Researcher: This site on the DUF4259 domain-containing protein from Sebaldella is crowded with carboxylates, with a few hydrophobic side chains among them. How can a nanobody cover it when burying those charges costs them their water?

The target is: MGAWGVRALDSDEGLDVFDEFTDYCIENDEIKMGDLLEHFKETGFLPEKPEEIDFLYDHTVMVLAELLEEYHKNGKVIINYENDDDEDIEEEITNISFDKENVSFLIEQISDILKPKDEMHETYELWEDSDSFQEWKEHNLVLLKTLKEIKDNL

The starting nanobody is: QVQLQESGGGLVQAGGSLRLSCAASGRTSRLKTTGWFRQAPGKEREFVATVWLRSGNTVYADFVKGRFTLSRDNAKNMVYLQMNSLKPEDTAVYYCGARPRAIVLKSEEYVDYWGQGTQVTVSS

The two are predicted to dock like this:
């Protein structure tokens, strides 16, 4: 039904994105951000037509930014899943690669999400009406700052 | 391990409405997406709509956007396709499909479980 924190990963939509990120990591030896972005377009998490805006697409972008921040700070992202024998598996993902174009895409999309004049982004409108709006906004501004630092060091 | 059963098909005049249902039974707790496909005679099965069961988010094929609404009721393990403003070209067998992965079911190769199908016929 919604969110239990200000991170995109603290939401139903964010968990759907993270579930697919997890499955992608299980199926691929290397995690190239460009290929992952294309995969998300093919699987309904990002628009095939660049002008389309959607609440789920916003969460895909925000989740990817949150994961890239984690990767940047820790050198890894942790995934959790059940295998075919119903065993809980925890894995460290240390082989994510990305370029300036990938990071610029995330920066542009998050910047668009945060624009109060952009009436097409339902995400901003929903958070603006909540008690957590300032926390949510600050969280995403920190993400943007981190992404810009990552981009500058590539 | 998962069985899917469609219902709600039938004959309707152009401009009319039908509501299709997909009931899931068995080990349904791992299902993450459910969707609808359709197959007209002599054509390949084509994507209609997908719903993510956790979030309720939906994706529609371009040809049905605005006319069809997909929803779910997780307590009943049901998914519904409300079809409005039906056209003769919507005539097809409609299948529900599901899988334990959170992706849109845009191609039949992505579907792990299929129902038997329900006929929808739209007369002009």
């Amino acid at each position: 039904m919604g969110a239990w924190g200000v991170r995109a990963l603290d939401s139903d939509e964010g968990l759907d994105v993270f579930d697919e990120f997890t499955d992608y990591c299980i199926e691929n030896d290397e995690i190239k951000m460009g290929d992952l972005l294309e995969h998300f377009k093919e699987t309904g998490f990002l628009p095939e037509k660049p002008e389309e805006i959607d609440f789920l697409y916003d969460h895909t972008v925000m989740v990817l930014a949150e994961l890239l921040e984690e990767y940047h700070k820790n050198g890894k992202v942790i995934i959790n899943y059940e295998n075919d024998d119903d065993e809980d598996i925890e894995e460290e993902i240390t082989n994510i690669s990305f370029d300036k174009e990938n990071v610029s895409f995330l920066i542009e999309q998050i910047s668009d999400i945060l624009k109060p004049k952009d009436e097409m982004h339902e995400t901003y409108e929903l958070w603006e009406d909540s008690d957590s709006f300032q926390e949510w906004k600050e969280h995403n501004l920190v993400l943007l700052k981190t992404l810009k630092e990552i981009k500058d060091n590539l | 391990q998962v069985q899917l059963q469609e219902s709600g098909g039938g004959l309707v005049q152009a401009g009319g409405s039908l509501r299709l249902s997909c009931a899931a039974s068995g080990r349904t707790s791992r299902l993450k997406t459910t969707g609808w496909f359709r197959q007209a005679p002599g054509k390949e099965r084509e994507f209609v709509a997908t719903v993510w069961l956790r979030s309720g988010n939906t994706v529609y094929a371009d040809f049905v956007k605005g006319r069809f609404t997909l929803s779910r009721d997780n307590a009943k393990n049901m998914v519904y396709l409300q079809m409005n403003s039906l056209k003769p070209e919507d005539t097809a067998v409609y299948y529900c499909g599901a899988r334990p992965r959170a992706i849109v079911l845009k191609s039949e190769e992505y579907v792990d479980y299929w129902g038997q199908g329900t006929q929808v016929t739209v007369s002009s």

Modeller: The structures are computed, and every outcome comes from comparing predicted interfaces rather than from measurement. Numbering runs sequentially along each chain, not by an antibody scheme.

Initially, the binder's CDR1 forms salt bridges through Arg27, Arg30 and Lys32. CDR2 lies around target Asp16 and Leu56, while CDR3 reaches target Glu20 and Thr43. Each variant is built on the best design so far, the reference, and compared with it.

Researcher: What does S55T+R101K do?

Modeller: The modelled interface deteriorates sharply, leaving no reliable pose. In the reference, CDR2's Ser55 hydrogen-bonds to target Asp16, and CDR3's Arg101 pairs with target Glu20, Asp23 and Glu27. Threonine may crowd the first site, or lysine may span the acids poorly; the pair does not separate these possibilities.

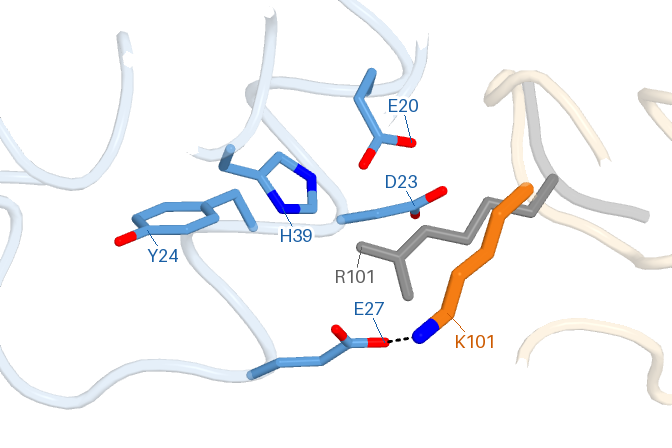
R101K near target Glu20, Asp23 and Glu27, with the old side chain gray, the new one orange and target residues blue. In every panel, a dashed line is a polar contact in that particular model; the text counts only contacts that most of the models share.

Researcher: And W52F+R54N, in CDR2?

Modeller: Predicted binding is weaker. Phenylalanine keeps tryptophan's contacts with target Asp16, Phe45 and Leu56 but loses Gly44. Binder Arg54 forms salt bridges to target Asp16 and Asp19 and a hydrogen bond to the Leu15 backbone, whereas the shorter, neutral asparagine makes no lasting contact. Either loss could matter, although binder Asn57 gains contact with target Glu13.

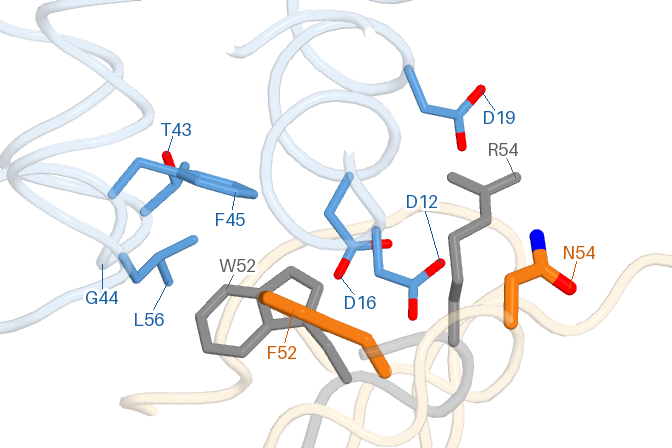
W52F+R54N beside target Asp16, Asp19, Gly44, Phe45 and Leu56.

Researcher: How about S29D+N57M?

Modeller: The modelled interface improves, and this becomes the reference. In CDR2, Asn57 touches only target Leu56, while methionine also reaches Glu13 and Phe55. Binder Ser55 adds a backbone hydrogen bond to target Asp16. CDR1 position 29 has no persistent contact either way, so broader nonpolar packing is a plausible cause, though neither change is isolated.

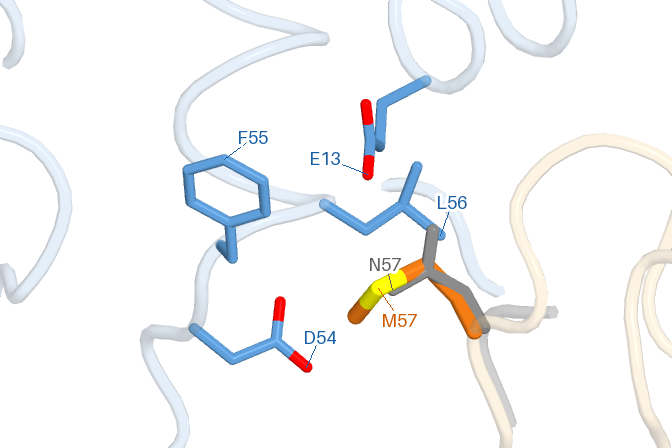
N57M beside target Glu13, Phe55 and Leu56.

Researcher: What follows from M57R?

Modeller: It is predicted to diminish binding, so methionine stays. Arginine keeps target Leu56 and forms a salt bridge with Asp54, but gives up Glu13 and Phe55. The ion pair apparently does not repay the lost packing.

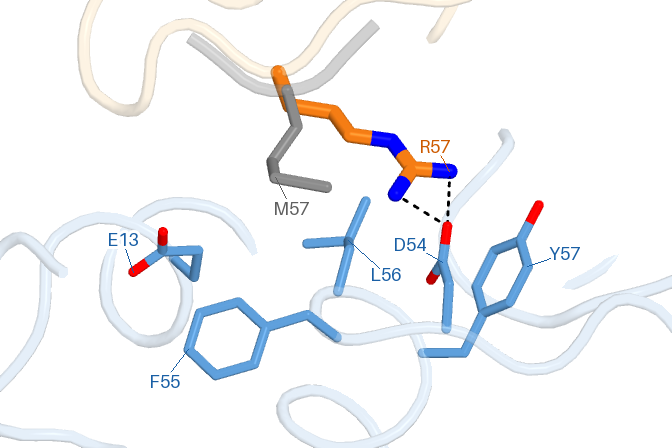
M57R with target Glu13, Asp54, Phe55 and Leu56.

Researcher: And S55K?

Modeller: Predicted binding is much weaker, with no dependable placement of the binder. Its Ser55 nestles against target Asp12 and Glu13 while bonding to Asp16. Lysine is probably too long for that space, despite its complementary charge.

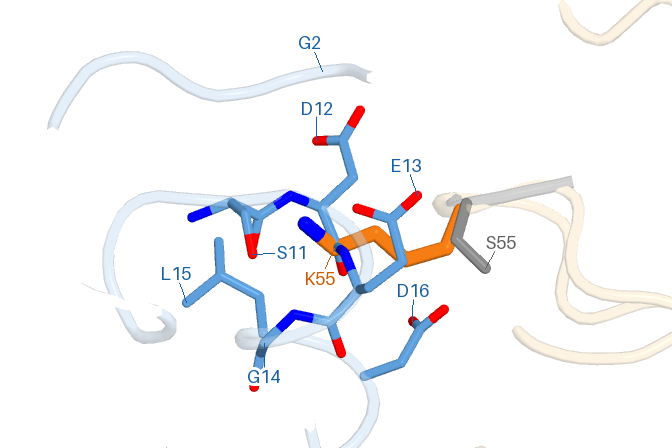
S55K laid onto the reference pose, near target Asp12, Glu13 and Asp16.

Researcher: What happens with R54H?

Modeller: The modelled interface deteriorates greatly, and the pose becomes uncertain. Histidine is shorter and mostly neutral, so it presumably cannot reproduce arginine's hold on target Asp16, Asp19 and the Leu15 backbone.

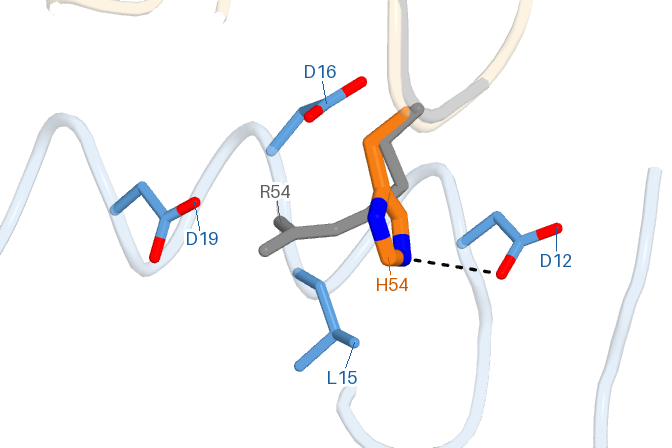
R54H beside target Asp12, Leu15, Asp16 and Asp19.

Researcher: What about V104Q, in CDR3?

Modeller: This change is predicted to diminish binding severely, and no trustworthy pose emerges. Binder Val104 rests against target Thr43 and Gly44, with a hydrogen bond between its backbone and that of Thr43. A longer, polar side chain may disturb that close approach.

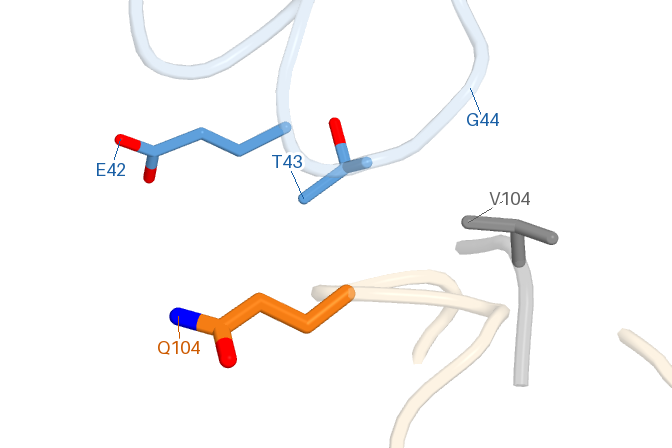
V104Q overlaid on the reference pose, by target Glu42, Thr43 and Gly44.

Researcher: And R99N, in the same loop?

Modeller: Predicted binding is stronger, and the change joins the reference. Neither arginine nor asparagine touches the target consistently here, so the contacts do not explain the gain.

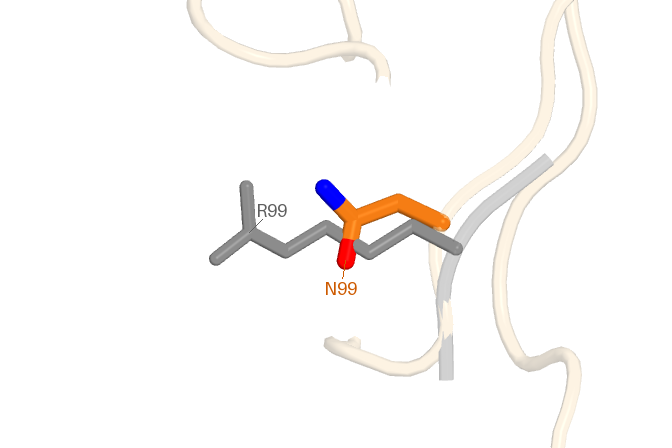
R99N, with no target residue close enough to be drawn.

Researcher: How does R54K fare?

Modeller: The modelled interface deteriorates markedly, with no reliable pose. Lysine retains the charge, but arginine's flat guanidinium can donate hydrogen bonds in several directions. That geometry seems necessary to engage target Asp16, Asp19 and Leu15 together.

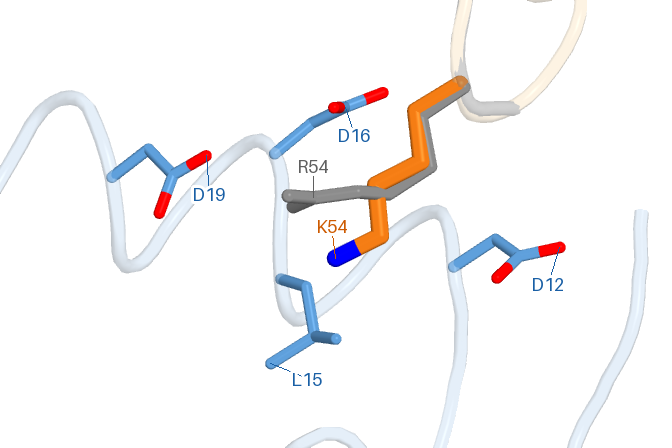
R54K laid onto the reference pose, near target Leu15, Asp16 and Asp19.

Researcher: What does V104A do?

Modeller: It is predicted to boost binding and is carried forward. Alanine keeps the backbone hydrogen bond to target Thr43 while shedding valine's packing against Thr43 and Gly44. Perhaps a small side chain lets the two backbones meet with less strain.

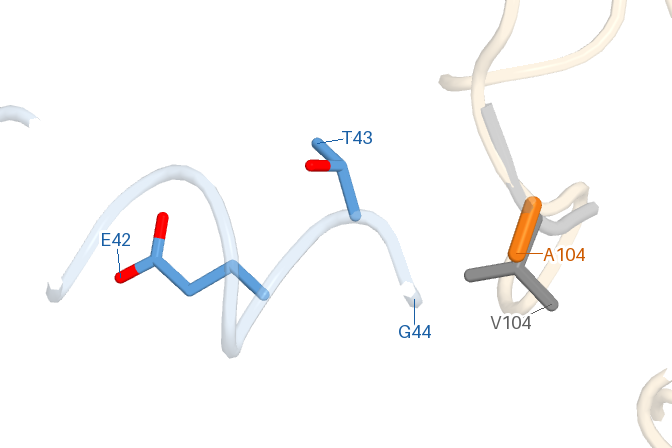
V104A beside target Glu42, Thr43 and Gly44.

Researcher: And A104T?

Modeller: Predicted binding is far weaker, so alanine stays. Threonine preserves the backbone bond and restores valine's contacts with target Thr43 and Gly44, so no lost contact explains the result. Alongside valine and glutamine, it suggests that bulk is unwelcome here, especially polar bulk.

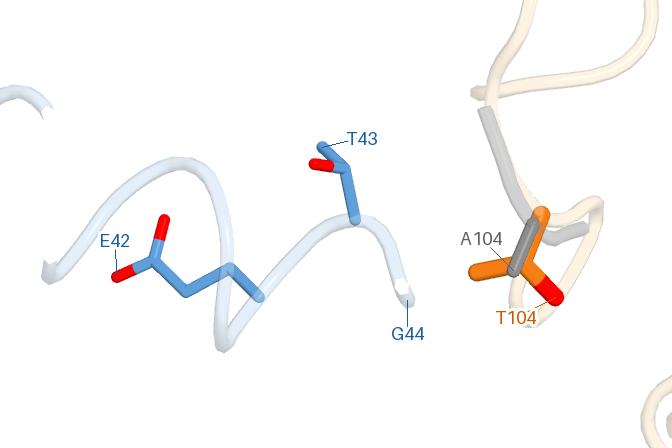
A104T beside target Glu42, Thr43 and Gly44.

Researcher: What about its neighbour, with I103N?

Modeller: The modelled interface deteriorates. Binder Ile103 lies against target Glu20 and Thr43, while asparagine retains only Thr43. Losing that nonpolar cover probably outweighs a new salt bridge elsewhere, between binder Asp62 and target Lys49.

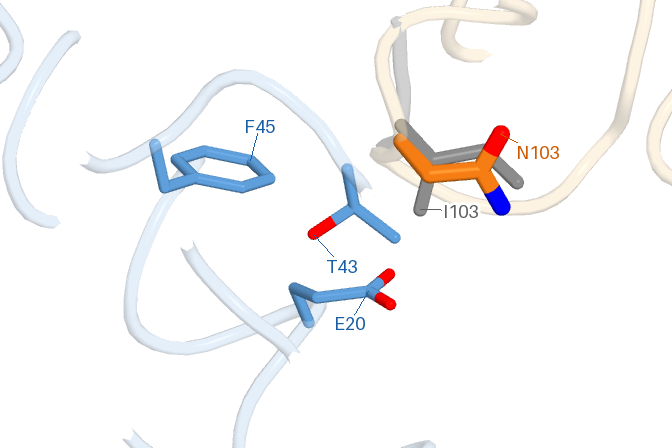
I103N with target Glu20, Thr43 and Phe45.

Researcher: How does S55R+K106R compare?

Modeller: The pair is predicted to diminish binding greatly, leaving the pose unresolved. In this reference, CDR3's Lys106 only grazes target Lys41, Glu42 and Gly44, whereas binder Ser55 bonds to target Asp16. Crowding at position 55 would agree with S55K, but K106R may contribute.

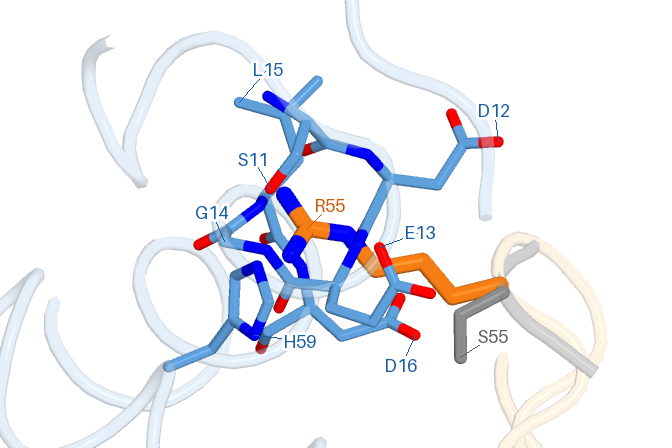
S55R overlaid on the reference pose, near target Asp12, Glu13 and Asp16.

Researcher: And W52L?

Modeller: Predicted binding is much weaker. Leucine still meets target Asp16, Phe45 and Leu56 but, like phenylalanine earlier, misses Gly44. Tryptophan's broad ring likely fills this patch more completely.

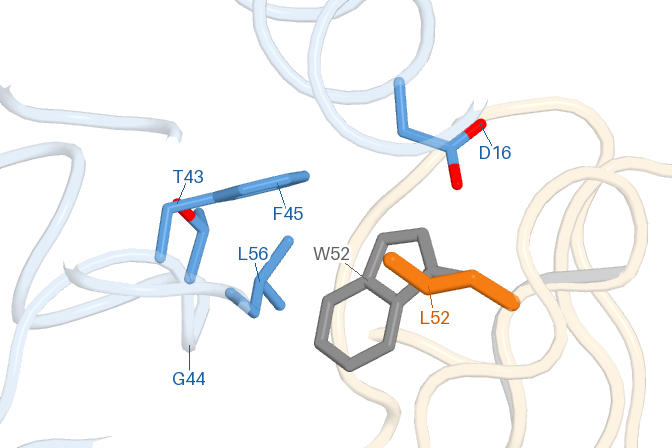
W52L among target Asp16, Gly44, Phe45 and Leu56.

Researcher: What does R54H do on the current reference?

Modeller: The modelled interface deteriorates again, though less steeply. With Asn99 and Ala104 now in the binder, a pose does emerge, in which histidine touches and hydrogen-bonds to target Asp12. The salt bridges to target Asp16 and Asp19 and the bond to Leu15 are gone, which probably accounts for the decline.

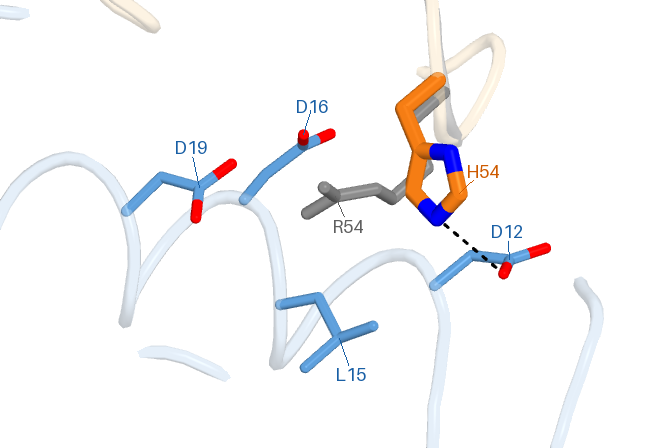
R54H with target Asp12, Leu15, Asp16 and Asp19.

Researcher: And R27Y+R54T?

Modeller: Predicted binding is far weaker. In CDR1, tyrosine loses Arg27's salt bridge to target Asp86 and finds no stable partner. Binder Thr54 keeps only the contact with target Asp12. Binder Lys106 gains a salt bridge to target Glu48, apparently too little to compensate, and the cost cannot be divided between the two changes.

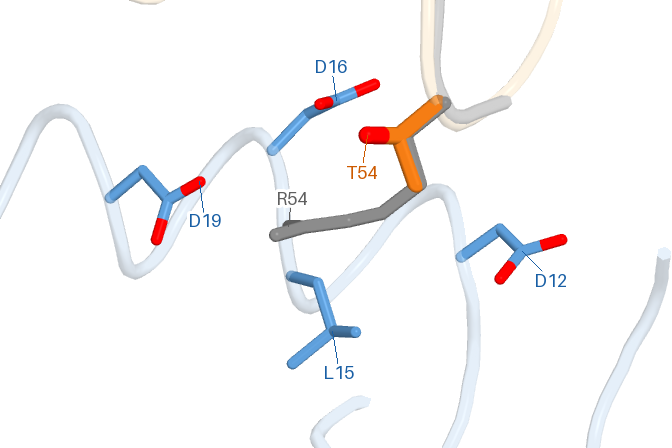
R54T beside target Asp12, Leu15, Asp16 and Asp19.

Researcher: Which design is best overall?

Modeller: The one carrying S29D+N57M+R99N+V104A. Its predicted binding is much stronger than the starting design's, and its interface is modelled with confidence.

Its sequence is: QVQLQESGGGLVQAGGSLRLSCAASGRTDRLKTTGWFRQAPGKEREFVATVWLRSGMTVYADFVKGRFTLSRDNAKNMVYLQMNSLKPEDTAVYYCGANPRAIALKSEEYVDYWGQGTQVTVSS

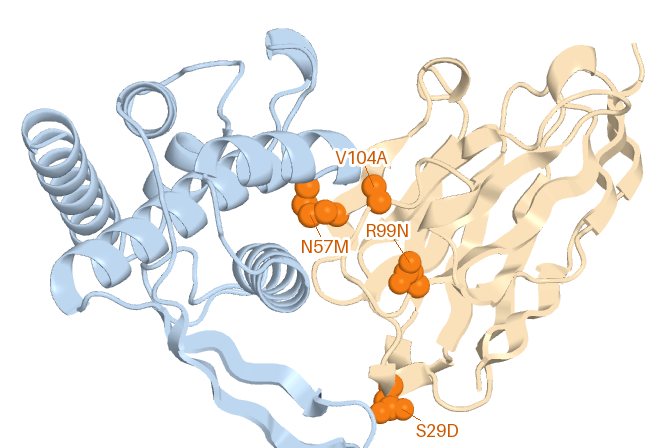
The whole final complex, with the target pale blue, the binder pale orange and side chains that differ from the start as orange spheres.

Researcher: So what does this target want from a binder?

Modeller: The predictions favor a closely fitted CDR2: a broad aromatic Trp52 over target Gly44, Phe45 and Leu56, Arg54 joining target Asp16 and Asp19, a small hydrogen-bonding Ser55, and a flexible, nonpolar Met57 against target Phe55 and Leu56. In CDR3 they favor hydrophobic Ile103, a small Ala104 whose backbone pairs with target Thr43, and asparagine over arginine at 99, for unclear reasons. Binder Arg27, Arg30, Lys32 and Arg101 supply further salt bridges, though none is changed alone.

They disfavor replacing binder Arg54, even with lysine, shrinking Trp52, enlarging Ser55, or putting polar side chains at 103 and 104. Acidic as the site is, adding positive charge at binder position 55 or 57 weakens predicted binding, so charge appears to help only where the side chain also fits.